Tuning a minibinder against a nucleotidyltransferase domain

The target is a polymerase beta nucleotidyltransferase domain-containing protein from Gammaproteobacteria.

Target sequence: MDIEEAATIVAKWAEQKKEISKVQFFGSRVKGTHTSESDLDVAIELVSNLDESGGLSIWMRSSDLWTEELNALLPCDVQAEWDDGENTDIINSGLLEARMLVYEKI

Starting binder sequence: MREMKDHARFIIRHLRRSRRILQLQAYAVGGRRAIRRYRAAGGNDEEAIRQVEEIIRTLEEFYRQGGRPSDEQREDAIKMLERFVAN

The predicted pose of the binder on its target:
Amino acid sequence: MDIEEAATIVAKWAEQKKEISKVQFFGSRVKGTHTSESDLDVAIELVSNLDESGGLSIWMRSSDLWTEELNALLPCDVQAEWDDGENTDIINSGLLEARMLVYEKI
Amino acid sequence: MREMKDHARFIIRHLRRSRRILQLQAYAVGGRRAIRRYRAAGGNDEEAIRQVEEIIRTLEEFYRQGGRPSDEQREDAIKMLERFVAN
């Protein structure tokens, strides 16, 4: 799978979602240490002020469907992760090590 | 009570879906918020609160393991969550 083609597909998907503010790839496929069997690690930031209960409520309602949609669009398994930022320091460390900006809502 | 059980049902689905979960601390924070809201609304089921607190501690332990619980730990956590939901 060409990661830049995947980025194009995911960016088009993300712009359809009013709840999504930013999407980045991280992990082995960005570092180039992956195998053909590796997941694609996808960090998703949400527009938290769209819901009184914040980003967790959005993620609880949407993450199953979003994961299914992404897996249908791409030839590899997608690990979609809610990037809360404040409480997701393992994701933050992965992004610091290697990241690819895929989508950012203007 | 509904919020706490909805949260638990979601966590069950995520544990079944993935071997690695990187938002576990965010879920733990969400669980504590759900307890605060339950108490603020007049909720007084202290056993339900204790069960949710046990769930939260379990999620924080998995987080300290890098979000990678063993298969046995995952199954034990799912059973704990299912008992809470069924109550």

Every structure and binding verdict here comes from computation, with nothing measured in an experiment.

What happens when the starting binder, the first parent, takes the swaps R20F, Q23H, G30L and R33S? Its loop residue Gln23 hydrogen-bonds to target Glu81 and rests against Trp82, while Arg20, Gly30 and Arg33 only graze the target. The mutant is far inferior by the score. Phe20 meets target Ile90 and Leu30 meets Leu56 and Met60, but His23 gives up Glu81 for a bond to the Trp82 backbone. The binder shifts, and losing its contacts with target Phe26, Trp59 and, through His7, Met60 may outweigh the gains.

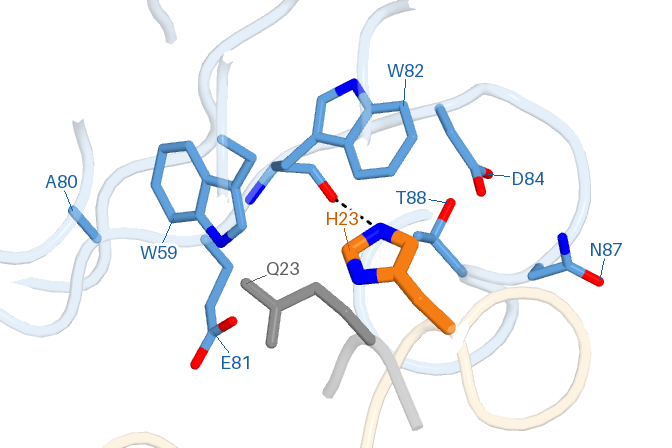
Q23H near target Glu81, Trp82, Asp84 and Thr88, with the old side chain gray, the new one orange and target residues blue. Throughout, dashed lines are the polar contacts of just the one model drawn; the discussion ignores those that don't recur across predictions.

How does the combination F10V, R17E, V29G and R33Y fare? In the binder's first helix, Phe10 lies against target Trp59 and Met60, and Arg17 forms a salt bridge with Asp64; Val29 and Arg33 hardly make contact. The calculation strongly disfavors this mutant and yields no reliable complex. Valine offers less nonpolar surface than phenylalanine, and glutamate could repel Asp64, though neither effect is isolated.

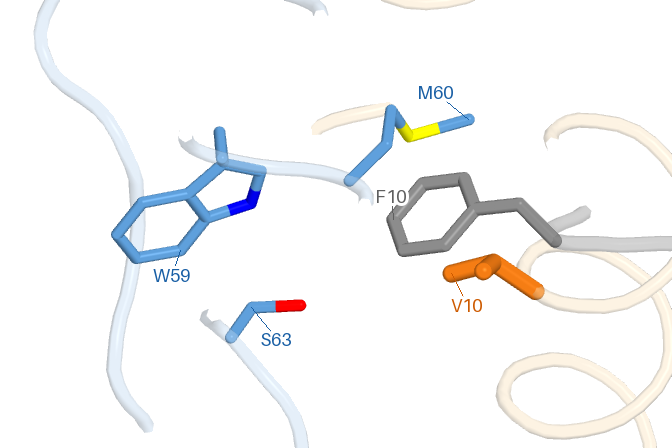
F10V beside target Trp59, Met60 and Ser63.

What does D6E do alone? Asp6, in the binder's first helix, just brushes target Met60. The score is essentially unchanged, so the parent stays. Glu6 has the same charge and the same marginal contact, which probably explains the tie.

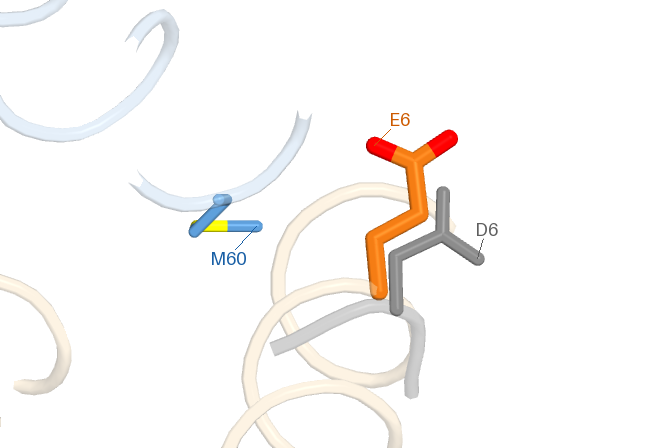
D6E next to target Met60.

And S18T alone? Ser18, in the binder's loop, has only a faint contact with target Gln79. By the score, the mutant is inferior. Thr18 is no more engaged, while binder His7 loses target Met60 and binder Tyr63 loses its bond to the Asp89 backbone. A branched side chain might nudge the loop, but the local contacts do not explain the result.

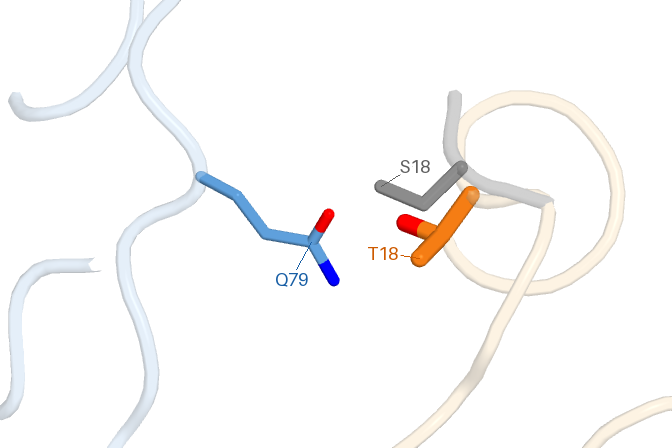
S18T next to target Gln79.

What comes of pairing Q25R with Y63E? Gln25, in the binder's second helix, leans on target Asn87. Tyr63, in the third, hydrogen-bonds to target Asp89 and touches Ile90. The calculation strongly favors the pair, and this mutant becomes the parent. Arg25 forms a salt bridge with Asp89 and hydrogen-bonds to Asn87 and the Glu86 backbone, while Glu63 retains the Ile90 contact. Binder Ala26 gains a backbone-to-backbone bond with target Asn87, and binder Gln23 bonds to the Trp82 backbone. A positive charge plausibly suits this acidic stretch, although the two swaps share the credit.

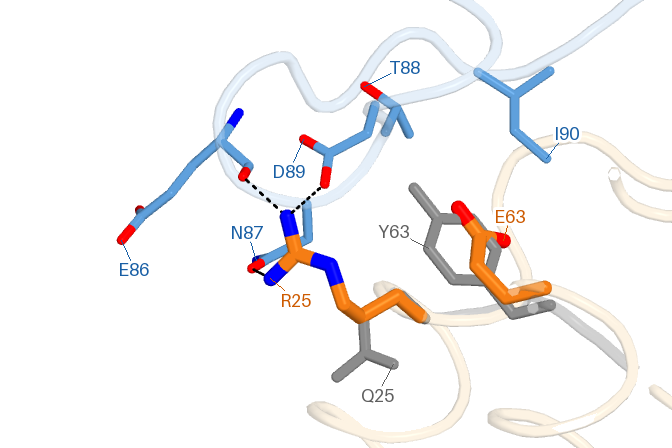
Q25R and Y63E with target Glu86, Asn87, Thr88, Asp89 and Ile90.

How does this parent respond to F10H, R13A, R20N and Q23E? Binder Phe10 covers target Trp59 and Met60, Arg13 pairs with Asp64, Arg20 skims Glu81, and Gln23 bonds to Glu81 and the Trp82 backbone. The result is far inferior by the score, with no dependable placement of the binder. Likely costs include a more polar ring at 10, a deleted salt bridge and an acid facing Glu81.

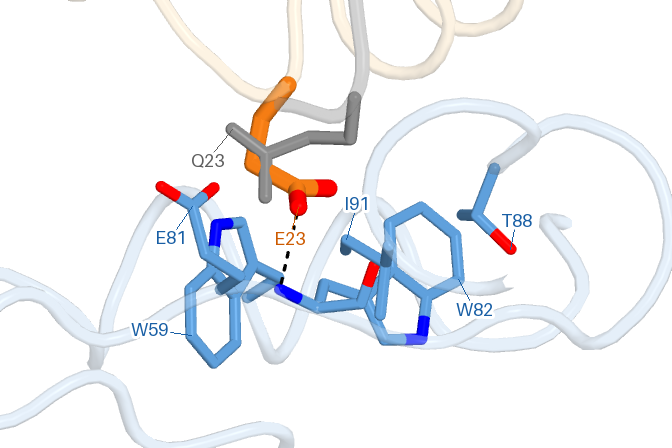
Q23E among target Trp59, Glu81, Trp82, Thr88 and Ile91.

What about L22Y with R25A? The binder's loop residue Leu22 nestles among target Phe26, Glu81, Ile90 and Ile91, and its Arg25 engages Glu86, Asn87 and Asp89. This pair is heavily disfavored by the calculation. Tyr22 keeps leucine's neighbors and adds a hydrogen bond to target Asp41, but Ala25 merely touches Asn87. Losing arginine's salt bridge and hydrogen bonds is a likely cause, though tyrosine's bulk may contribute.

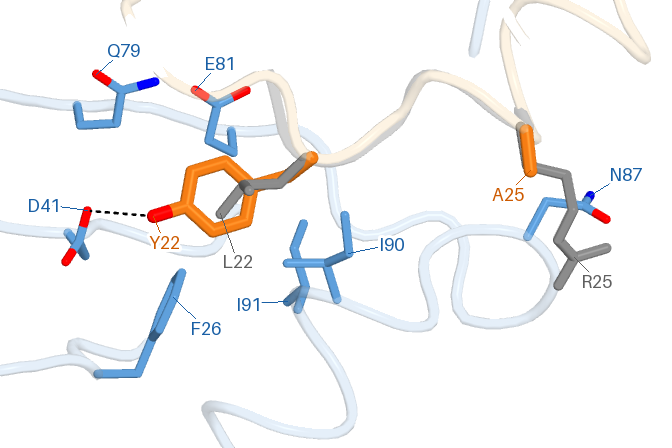
L22Y and R25A with target Phe26, Asp41, Glu81, Asn87, Ile90 and Ile91.

Where do Q23H and G67K lead? Binder Gln23 bonds to target Glu81 and the Trp82 backbone, and Gly67, in a later loop, grazes Ile90. The score rates the mutant far inferior. His23 loses those bonds and rests on target Thr88, while Lys67 finds no lasting partner. A rigid ring may be unable to reproduce glutamine's reach, and replacing a loop glycine could add strain.

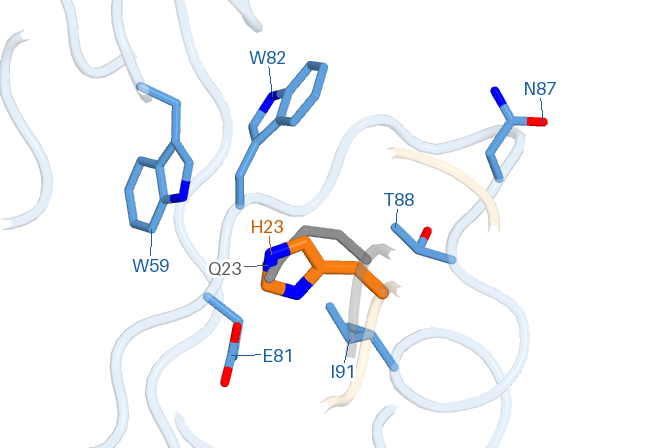
Q23H with target Glu81, Trp82, Thr88 and Ile91.

What is the effect of F10W, R17A, L22Q and G66L? Binder Phe10 contacts target Trp59 and Met60, Arg17 pairs with Asp64, Leu22 sits by Phe26, Ile90 and Ile91, and Gly66 brushes Ile90. The calculation disfavors the set by a wide margin, leaving the binding arrangement uncertain. Polar glutamine seems ill suited to leucine's largely greasy site, but the larger ring and missing salt bridge could also matter.

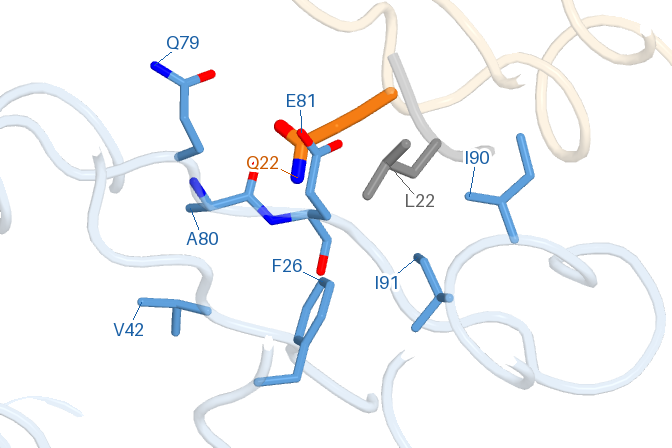
L22Q overlaid on the parent's pose, near target Phe26, Glu81, Ile90 and Ile91.

What do A40R and V52I bring? Neither Ala40, in the binder's second helix, nor Val52, in its third, is in regular contact with the target. By the score, the mutant is much inferior. Arg40 gains a salt bridge with target Glu52 and Ile52 stays uninvolved, but binder Tyr27 no longer nestles against target Trp59, and binder Arg37 loses its bond to Ser53. A peripheral charge pair may be poor compensation for disturbed aromatic packing.

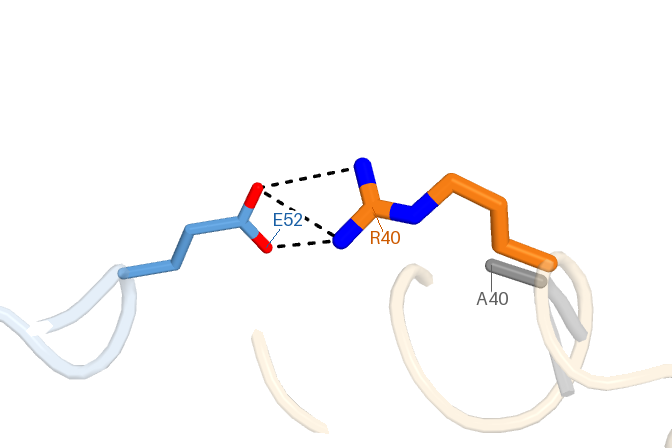
A40R beside target Glu52, with the parent overlaid on the mutant's pose.

How do R17E, I21L, R25D and A26S play out? Binder Arg17 and Arg25 pair with target Asp64 and Asp89, respectively. Ala26 fits against target Trp82, Asp84 and Asn87, while Ile21 has no consistent contact. The mutant is strongly disfavored by the calculation, and no trustworthy complex emerges. Both charge reversals would set an acid against an acid, so repulsion is a reasonable suspect.

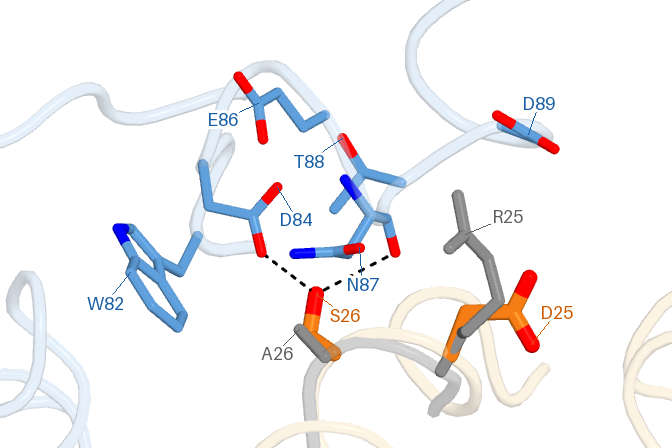
A26S and R25D near target Trp82, Asp84, Asn87 and Asp89.

What does the single swap S18R do? The binder's Ser18 still only skims target Gln79. The mutant comes out far inferior by the score, without a credible docked position. So slight an original contact cannot explain this; arginine may be too large for that spot in the loop.

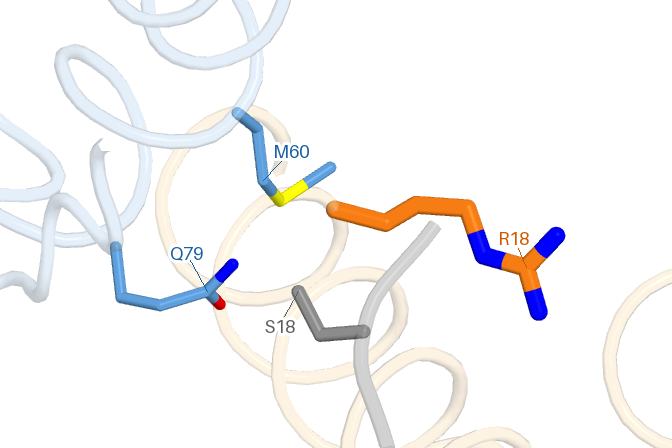
S18R overlaid on the parent's pose, near target Met60 and Gln79.

What if S18T comes with A34M, R36E and Q51E? Apart from Ser18 brushing target Gln79, none of these binder residues has a regular target contact; the others lie in the second and third helices. The calculation favors this mutant, and all its swaps pass into the new parent. Thr18 still grazes Gln79, Met34 lightly reaches target Leu56 and Met60, and both glutamates stay clear, while binder Arg37 loses its Ser53 bond. These contacts explain little. Since S18T alone was disfavored in the starting binder, its companions or the changed background may be responsible.

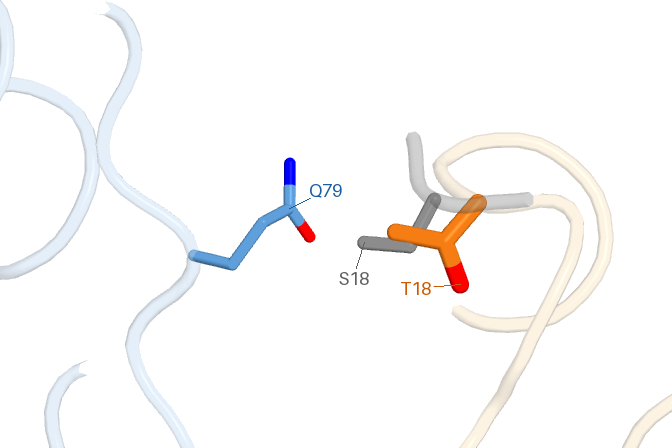
S18T beside target Gln79.

What follows from L24A? Leu24, at the start of the binder's second helix, makes no persistent target contact. The mutant is superior by the score and takes over as parent. Ala24 also stays off the target, yet binder Thr18 now hydrogen-bonds to target Gln79, and binder Arg20 lies along Gln79 and forms a salt bridge with Asp41. Binder Arg25 gives up its bond to the Glu86 backbone. The benefit appears indirect: a smaller side chain may let the neighboring loop settle against the target.

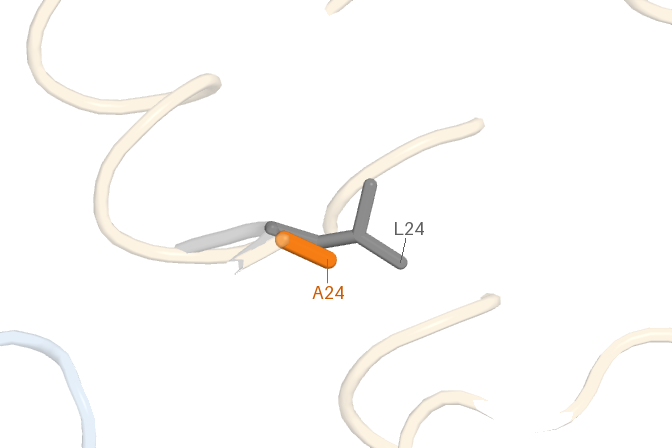
L24A, with no target residue near enough to be drawn.

How does the parent take H7F, R13K, T18D and L22V? Its His7 touches target Met60, Arg13 pairs with Asp64, Thr18 bonds to Gln79, and Leu22 contacts Phe26, Glu81, Ile90 and Ile91. The calculation sharply disfavors the mutant. Phe7 adds target Leu56 and Lys13 preserves the salt bridge, but Asp18 loses the hydrogen bond and the shorter Val22 misses Phe26. Binder Arg20 also loses its salt bridges to Asp41 and Glu81, suggesting that the trouble lies in the loop.

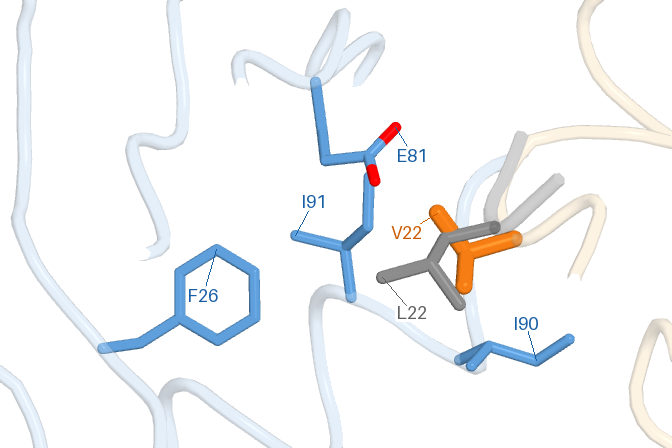
L22V among target Phe26, Glu81, Ile90 and Ile91.

What results from F10W, R13Y, Q23K and R37Y? Binder Phe10 rests on target Trp59 and Met60, Arg13 pairs with Asp64, Gln23 bonds to Glu81, and Arg37 grazes Ser53. The score finds this mutant greatly inferior, and its position on the target is unresolved. Lysine could in principle complement Glu81, but any such benefit may be swamped by crowding at 10 and the lost charge at 13.

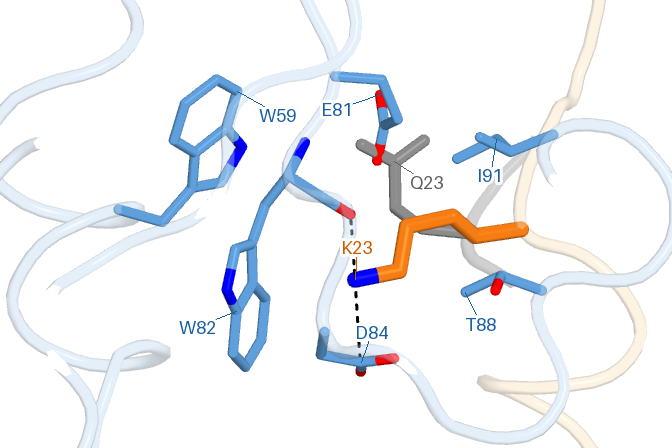
Q23K near target Trp59, Glu81, Trp82 and Thr88.

And F10Q together with E63S? The binder's Phe10 spans target Trp59 and Met60, while its Glu63 leans on Ile90. The pair is strongly disfavored by the calculation. Gln10 keeps Met60 but loses Trp59, Ser63 scarcely reaches Ile90, and binder Gln23 loses its bond to Glu81. The first helix picks up contacts with target Leu56 and Thr67, but these apparently cannot replace the lost packing.

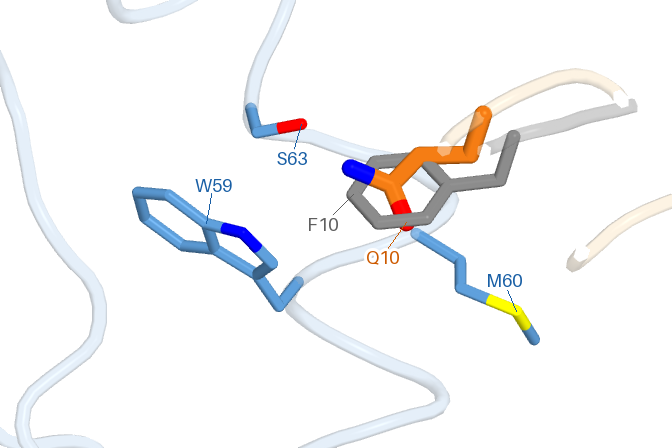
F10Q beside target Trp59, Met60 and Ser63.

The best design overall is the L24A mutant, which also carries S18T, Q25R, A34M, R36E, Q51E and Y63E. It is far superior to the start by the score, and its interface is predicted with confidence.

Final binder sequence: MREMKDHARFIIRHLRRTRRILQARAYAVGGRRMIERYRAAGGNDEEAIREVEEIIRTLEEFERQGGRPSDEQREDAIKMLERFVAN

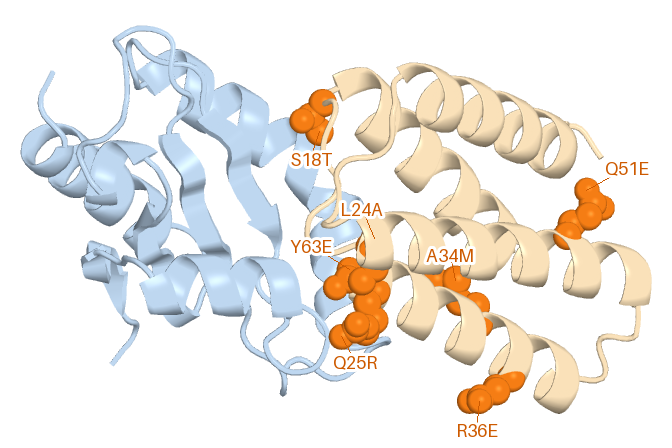
The whole final complex, with the target pale blue, the binder pale orange and side chains that differ from the start as orange spheres.

What does this target want from a binder? The predictions favor nonpolar cover for its Leu56, Trp59 and Met60, supplied by binder Phe10 and Tyr27 with help from His7; Tyr27 also hydrogen-bonds to Trp59. They favor leucine at binder position 22, reaching target Phe26, Ile90 and Ile91, with Glu63 also against Ile90. The target's acids are met by arginines: binder Arg13 at Asp64, Arg20 at Asp41 and Glu81, and Arg25 at Asp89. Neutral polar Thr18 and Gln23 bond to target Gln79 and Glu81. Small alanines suit binder position 26, close against target Trp82 and Asn87, and position 24, beside the loop.

The predictions argue against placing acids opposite the target's acids, putting arginine at binder position 18, or chasing peripheral contacts at the expense of central ones. Every mutant replacing binder Phe10, Leu22 or Gln23 is disfavored, though always with other swaps present, so keeping those residues is a prudent inference.